A tyrosine sits in a loop near the end of our target, a GIY-YIG nuclease family protein from Phenylobacterium. Together with a few nearby strands and the start of the chain, it forms the site for a nanobody. Every structure here is computed, and every change in binding is a prediction rather than a measurement.

The target: MQDFIELLGASGAAYRFRRRLTGTPHLPAAGNYVLVQETASGFKVLTVGASLDLSTLRPPSAARTGRRQSHLFTRLNIARAARTAEHEDLAANYQAARLVTDDA

The starting nanobody, numbered straight along its chain: QVQLQESGGGLVQAGDSLRLSCAASGRTSSIDYVGWFRQAPGKEREFVAGINWGRGYTHYADFVKGRFTISRDNVKNTVYLQMNSLKPEDTAVYYCAALVDFVGTTSSSFYKYWGQGTQVTVSS

Modelled complex:
């Protein structure tokens, strides 16, 4: 799995995310995140989220035999207006994903 | 389960146009996104343009600068890349690639289905 992914929003904008490795610390900063699952046909976006503190997210454990591996990707985004706008742009493109806002 | 075949490459002069085609076959109803990538010798594969299969949203790399247009014909299951004002730096092998259950990324490692590639050579 590569260390970065650029996801495309409905507006045509590209957003760069960094893979969060298991066991590595993350800055306690606000931002956007996505959970991506490996599938037989490639990959699937499971969750599109925003968080006030990305360090509270738990990267998925290594998948056991016969189960699909998931990967957590994060993007620092301190300003609430930008974080919300990017979340909505991604959410509009990934409508089948679980959506998580940072106001919960 | 999805097969992709590129066509339309060739040798042209700077300033010329080419239209690349990417014909999809197999389980085409499962396609969510088609992207064009290119790879020049000694360089990494890079995103050129892509199109969302269902809703038709399009995306372009910055270096395209309005010179290329992506479109689709869902009846023919074909995606086109119209390349205008070609430059020698556009010389590369061009690949189409498809995503299933994923609606767009510039990251080539996420695409499972790839065509064989078509060579585009632009002479000065």

That tyrosine is the target's Y94. The nanobody's CDR3 lies against it and hydrogen-bonds along the strand carrying the target's E6 and L8, while CDR2 covers the area around A10. Every edit below is to the nanobody, and a mutant replaces the parent sequence only if it is predicted to bind better.

The complex between the target and the F110->Y mutant is predicted to be weaker than the parent's. In CDR3, F110 nestles among the target's M1, Q2, I5, F43 and F73. Tyrosine adds just a hydroxyl, which may be unwelcome in such greasy surroundings, though the mutant has no reliable pose to confirm this.

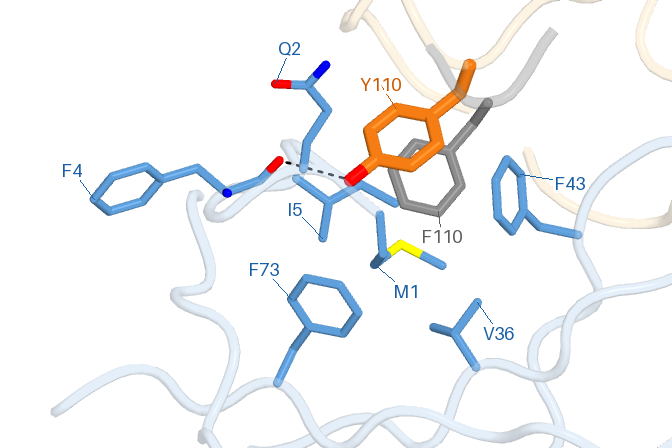
F110->Y beside the target's M1, I5, F43 and F73, with the old side chain gray, the new one orange and target residues blue. Only one of the repeated predictions is pictured each time, with dashes for its possible hydrogen bonds; the description keeps to bonds found in a majority of the models.

After Y33->N and S107->L, the binder is expected to hold more loosely. Y33, in CDR1, only grazes the target's L8, while S107, in CDR3, touches I5 and hydrogen-bonds to the backbone of E6. Leucine has no hydroxyl to offer there, but the mutant's placement is uncertain and either edit could be responsible.

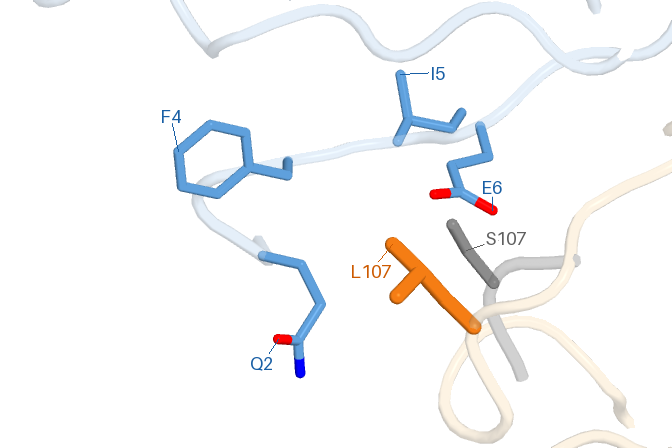
S107->L with the target's Q2, F4, I5 and E6.

With N52->Y and S107->G in place, the modelled binder also grips the target less tightly. N52, in CDR2, hardly reaches the target's N93, and tyrosine is much bulkier. Glycine removes the serine side chain beside I5 and E6. No dependable pose emerges, and the two effects cannot be separated.

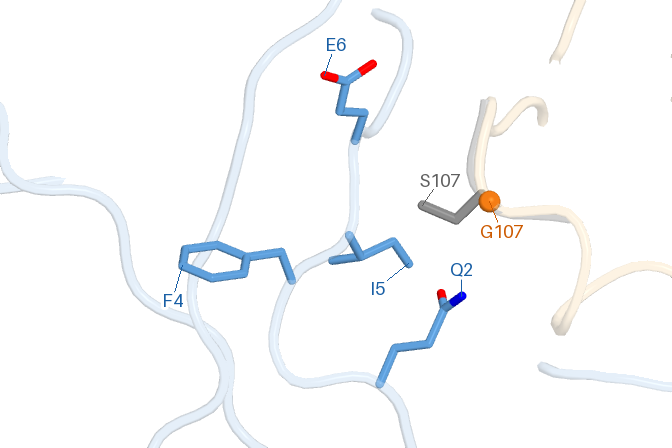
S107->G with the target's Q2, F4, I5 and E6.

Predicted affinity after T105->Q is reduced. T105 in CDR3 hydrogen-bonds to the backbone of the target's E6. Glutamine is polar too, but perhaps too long for that close geometry; its own contacts remain unresolved.

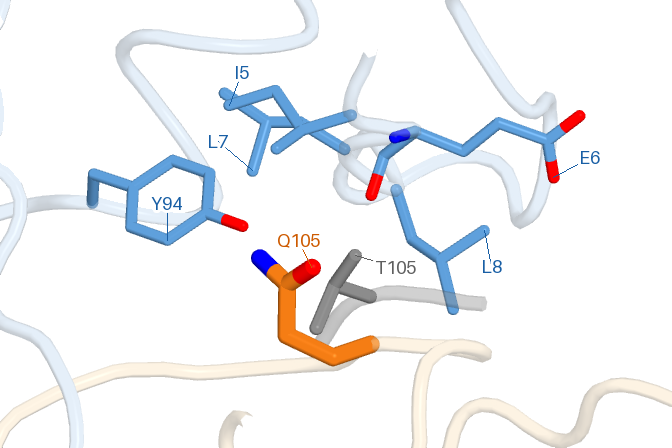
T105->Q near the target's E6, L7, L8 and Y94.

It seems from the prediction that the G104->W mutant binds less strongly than the parent sequence. G104 pairs backbone to backbone with the target's L8, and its backbone also bonds to Y94. Such a close approach probably leaves no room for tryptophan, and the mutant cannot be placed with confidence.

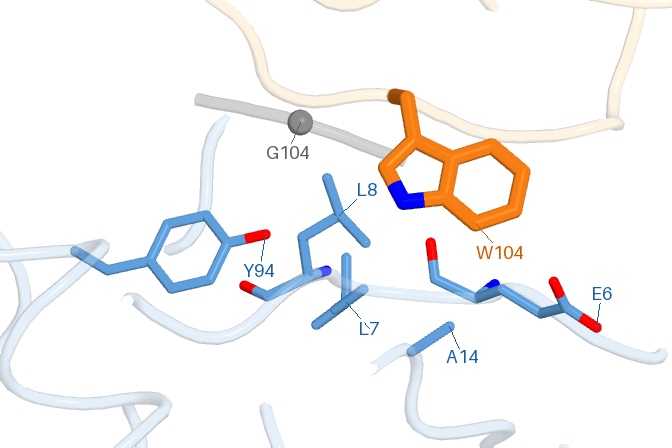
G104->W among the target's E6, L7, L8 and Y94.

After Y33->F and S107->K, the binder shows a computed loss in affinity. The first edit removes a hydroxyl near the target's L8, and the second puts a long, charged chain beside I5 and E6. The pose is unclear. Each replacement of S107 has now accompanied a loss, which hints that serine matters, although none came alone.

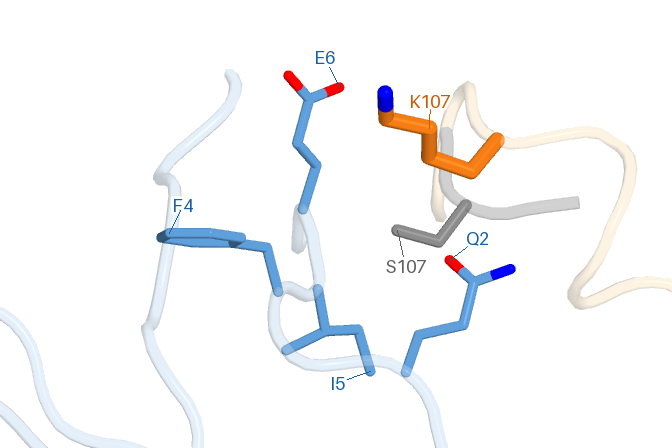
S107->K with the target's Q2, F4, I5 and E6.

The complex with the Y33->G, F110->L mutant is predicted to be looser than the parent's. Both edits remove a ring, one near the target's L8 and one against I5, F43 and F73. Leucine is hydrophobic but may fill that patch less well. With paired edits and no trustworthy pose, this remains a guess.

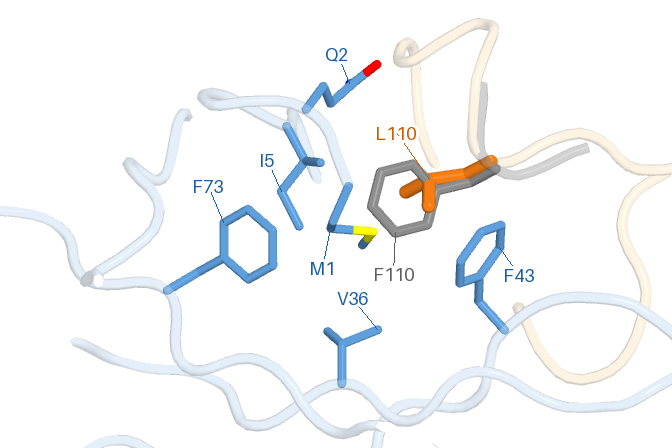
F110->L near the target's M1, I5, F43 and F73.

After F102->L and V103->G, the binder is predicted to bind tighter, and this mutant becomes the parent sequence. In CDR3, F102 touches the target's L7, F43, K44, V45 and Y94; leucine keeps F43, V45 and Y94. V103 leans on N93 and Y94, whereas glycine makes a backbone hydrogen bond to N93. The binder's N52 gains a bond to N93 too. Less bulk may let the loop settle better, though neither edit can claim the credit alone.

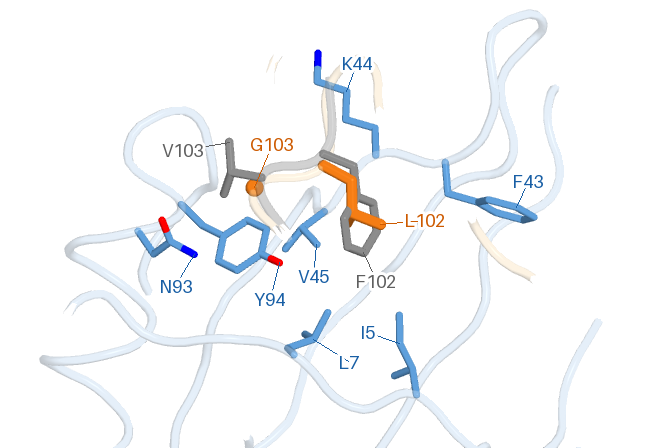
F102->L and V103->G with the target's F43, V45, N93 and Y94.

Once F110->E is introduced, the modelled binder holds the target far more loosely. The ring resting on the target's M1, Q2, I5 and F43 gives way to a carboxylate, and no convincing pose remains. Burying a charge among mostly nonpolar side chains is a likely cause.

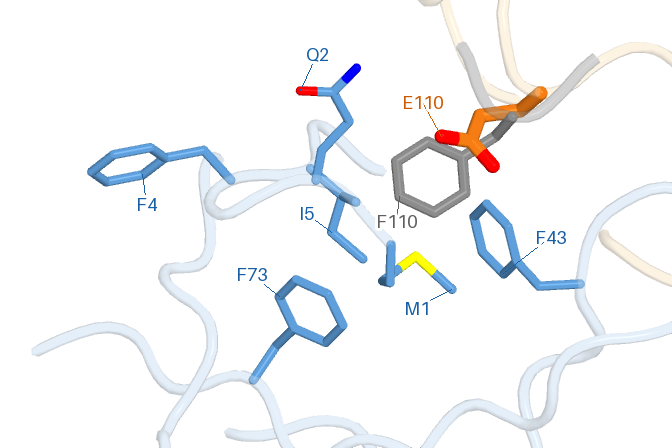
F110->E near the target's M1, I5, F43 and F73.

Computed affinity after R55->G is sharply reduced. In the parent, this CDR2 arginine lies against the target's Q95; the mutant's position is uncertain. That contact hardly explains so large a drop, and glycine may also make the loop too flexible.

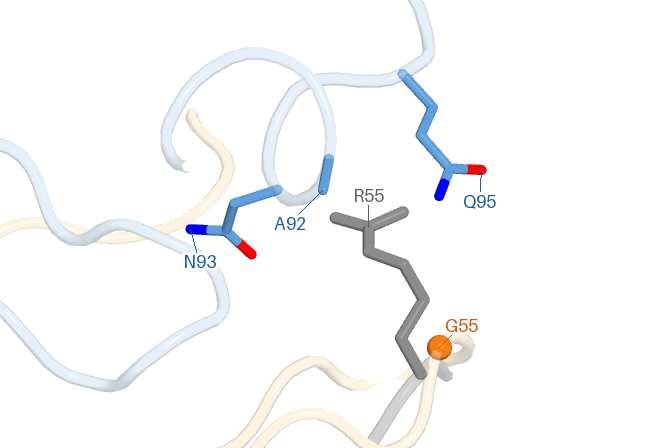
R55->G beside the target's A92, N93 and Q95.

The Y33->F mutant appears, in the model, to bind more strongly than the parent sequence, and takes its place. Both rings sit against the target's L8, so the hydroxyl seems dispensable beside that leucine. CDR2 shifts as well: Y57 gains contact with L8 and G12 and a hydrogen bond to N93. N52 loses its bond to N93, and H59 loses its bond to G9 and its contact with G12. The gain points to S107->K as the problem in the earlier pairing, although the parent was different then.

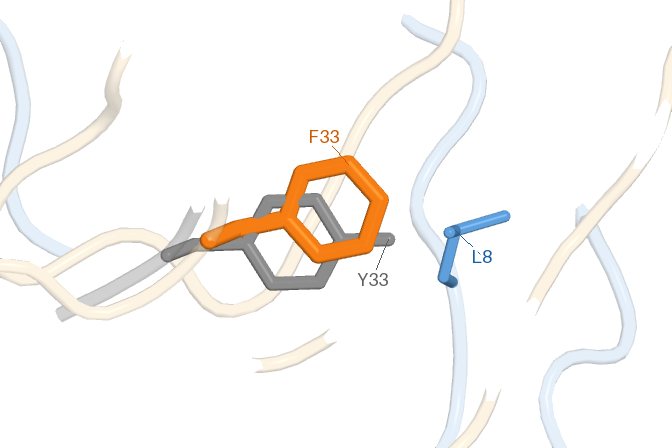
Y33->F next to the target's L8.

After Y57->F, the binder shows a predicted gain in affinity, and the edit is carried forward. This CDR2 ring still covers the target's L8, A10, G12 and N93, but gives up its hydrogen bond to N93. The contacts alone don't explain the gain. Perhaps that bond never repaid the cost of pulling the hydroxyl out of water.

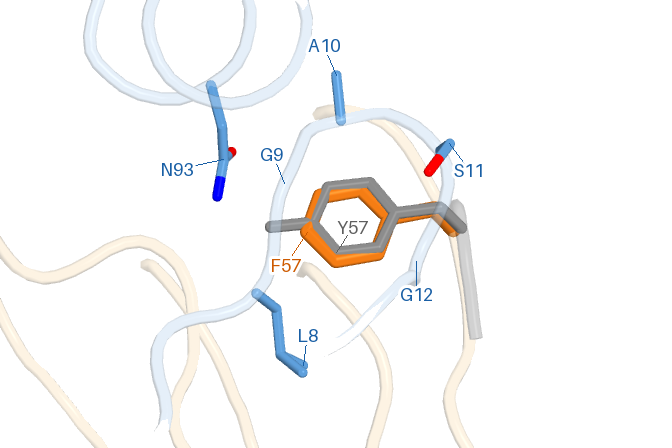
Y57->F over the target's L8, A10, G12 and N93.

The complex with the H59->L, T106->I mutant is computed to be much weaker than the parent's. H59, in CDR2, touches the target's L8 and now bonds to the backbone of G12. T106, in CDR3, pairs with the backbone of E6 and makes a further hydrogen bond to that residue. Neither new side chain can hydrogen-bond, a plausible cause, but there is no credible pose and either edit could dominate.

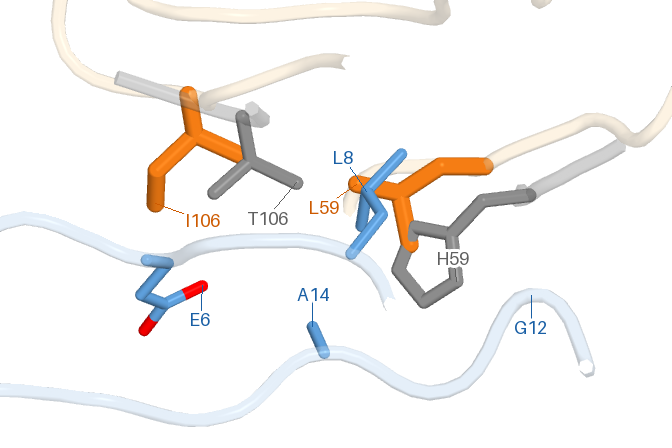
H59->L and T106->I with the target's E6, L8, G12 and A14.

After L102->E and K112->Q, the binder is expected to bind more loosely. L102 by now touches only the target's Y94; glutamate adds K44 and V45, with a hydrogen bond to the V45 backbone. Further along CDR3, Q112 keeps the lysine's contact with S41 but loses G42. D101, G104 and T105 gain contacts, while R55 loses a bond to the A92 backbone and F57 leaves L8 and N93. The CDR2 losses, or the cost of burying a charge, may outweigh the additions.

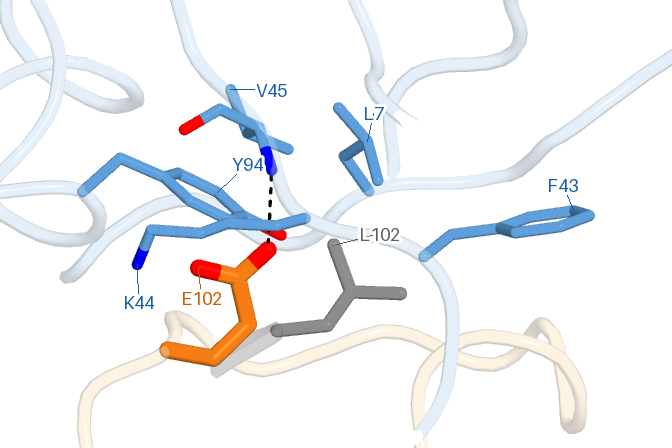
L102->E among the target's F43, K44, V45 and Y94.

With L102->I and F110->Y, the binder is predicted to hold the target far less tightly. Isoleucine moves a branch closer to the backbone beside the target's Y94, and tyrosine again brings a hydroxyl toward F43 and F73. The pose is unresolved. F110->Y already fared poorly alone, so it is a suspect, but isoleucine may contribute.

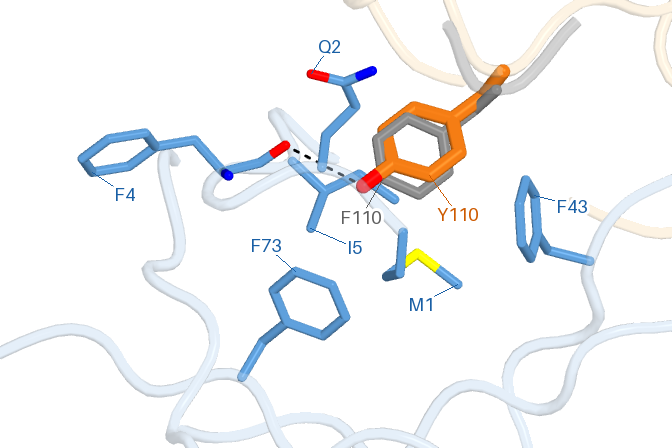
F110->Y near the target's M1, I5, F43 and F73.

Modelled affinity after F57->D falls steeply. Where the ring spans the target's L8, A10, G12 and N93, aspartate merely brushes A10. H59 picks up contact with G12, and a backbone bond to Y94 passes from G103 to G104. A short, charged side chain is apparently a poor cover for this largely nonpolar surface.

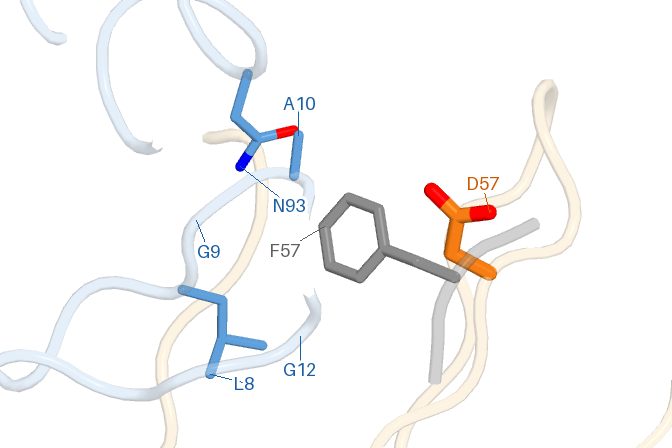
F57->D with the target's L8, A10, G12 and N93.

The prediction suggests that the Y113->R mutant binds less strongly than the parent sequence. At the end of CDR3, arginine keeps the tyrosine's contact with the target's S41 and adds a hydrogen bond to its backbone. D101 also bonds to S41, while K112 loses touch with it. The contacts don't clearly account for the loss, though new polar bonds must compete with water.

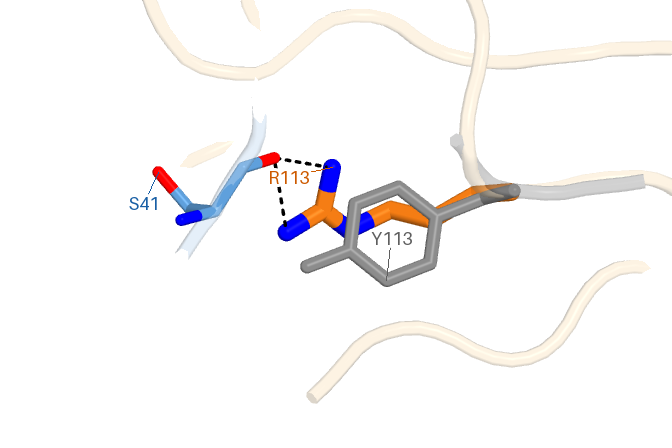
Y113->R beside the target's S41.

After L102->Q and G104->L, the binder shows a large predicted loss in affinity. Glutamine puts a polar group by the target's Y94, and leucine adds bulk where the backbone pairs with L8. No pose can be trusted. Crowding at 104 would fit the tryptophan result, but glutamine may share the blame.

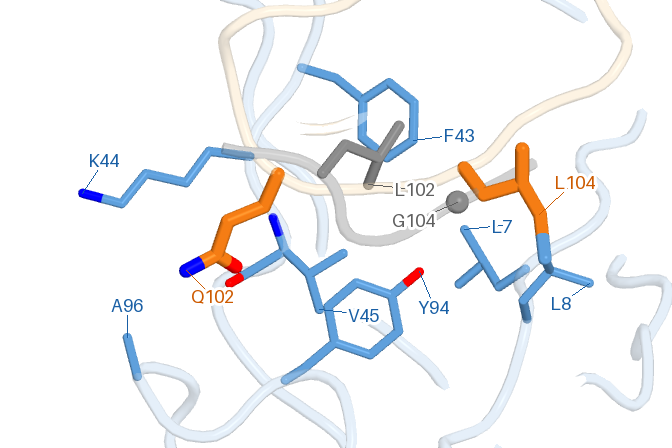
G104->L and L102->Q near the target's L7, L8, V45 and Y94.

The best design carries Y33->F, Y57->F, F102->L and V103->G. It has a confidently modelled interface and is predicted to bind far better than the start.

Its sequence: QVQLQESGGGLVQAGDSLRLSCAASGRTSSIDFVGWFRQAPGKEREFVAGINWGRGFTHYADFVKGRFTISRDNVKNTVYLQMNSLKPEDTAVYYCAALVDLGGTTSSSFYKYWGQGTQVTVSS

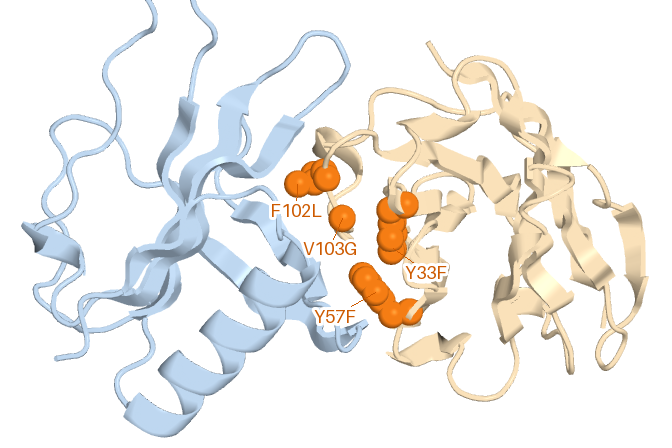
The final complex, with the target pale blue, the binder pale orange and the changed side chains as orange spheres.

So what does this target want? The predictions favor a CDR3 that hydrogen-bonds closely along the target's E6 and L8, with glycine at 104 and small hydroxyl side chains at 105 to 107. The evidence is most direct for G104 and T105, which were each edited alone. They also favor F110 against the target's I5, F43 and F73, and the trimmed pair L102 and G103 beside N93 and Y94.

Around the target's L8, the predictions prefer phenylalanine to tyrosine at binder positions 33 and 57. They support keeping R55 near A92, Y113 against S41 and, more tentatively, H59 by G12. They disfavor bulk at 104, a hydroxyl at 110, and negative charge at 57 or 110. An extra hydrogen bond is no guarantee of a predicted gain here, and covering the nonpolar patches with plain rings appears to matter more.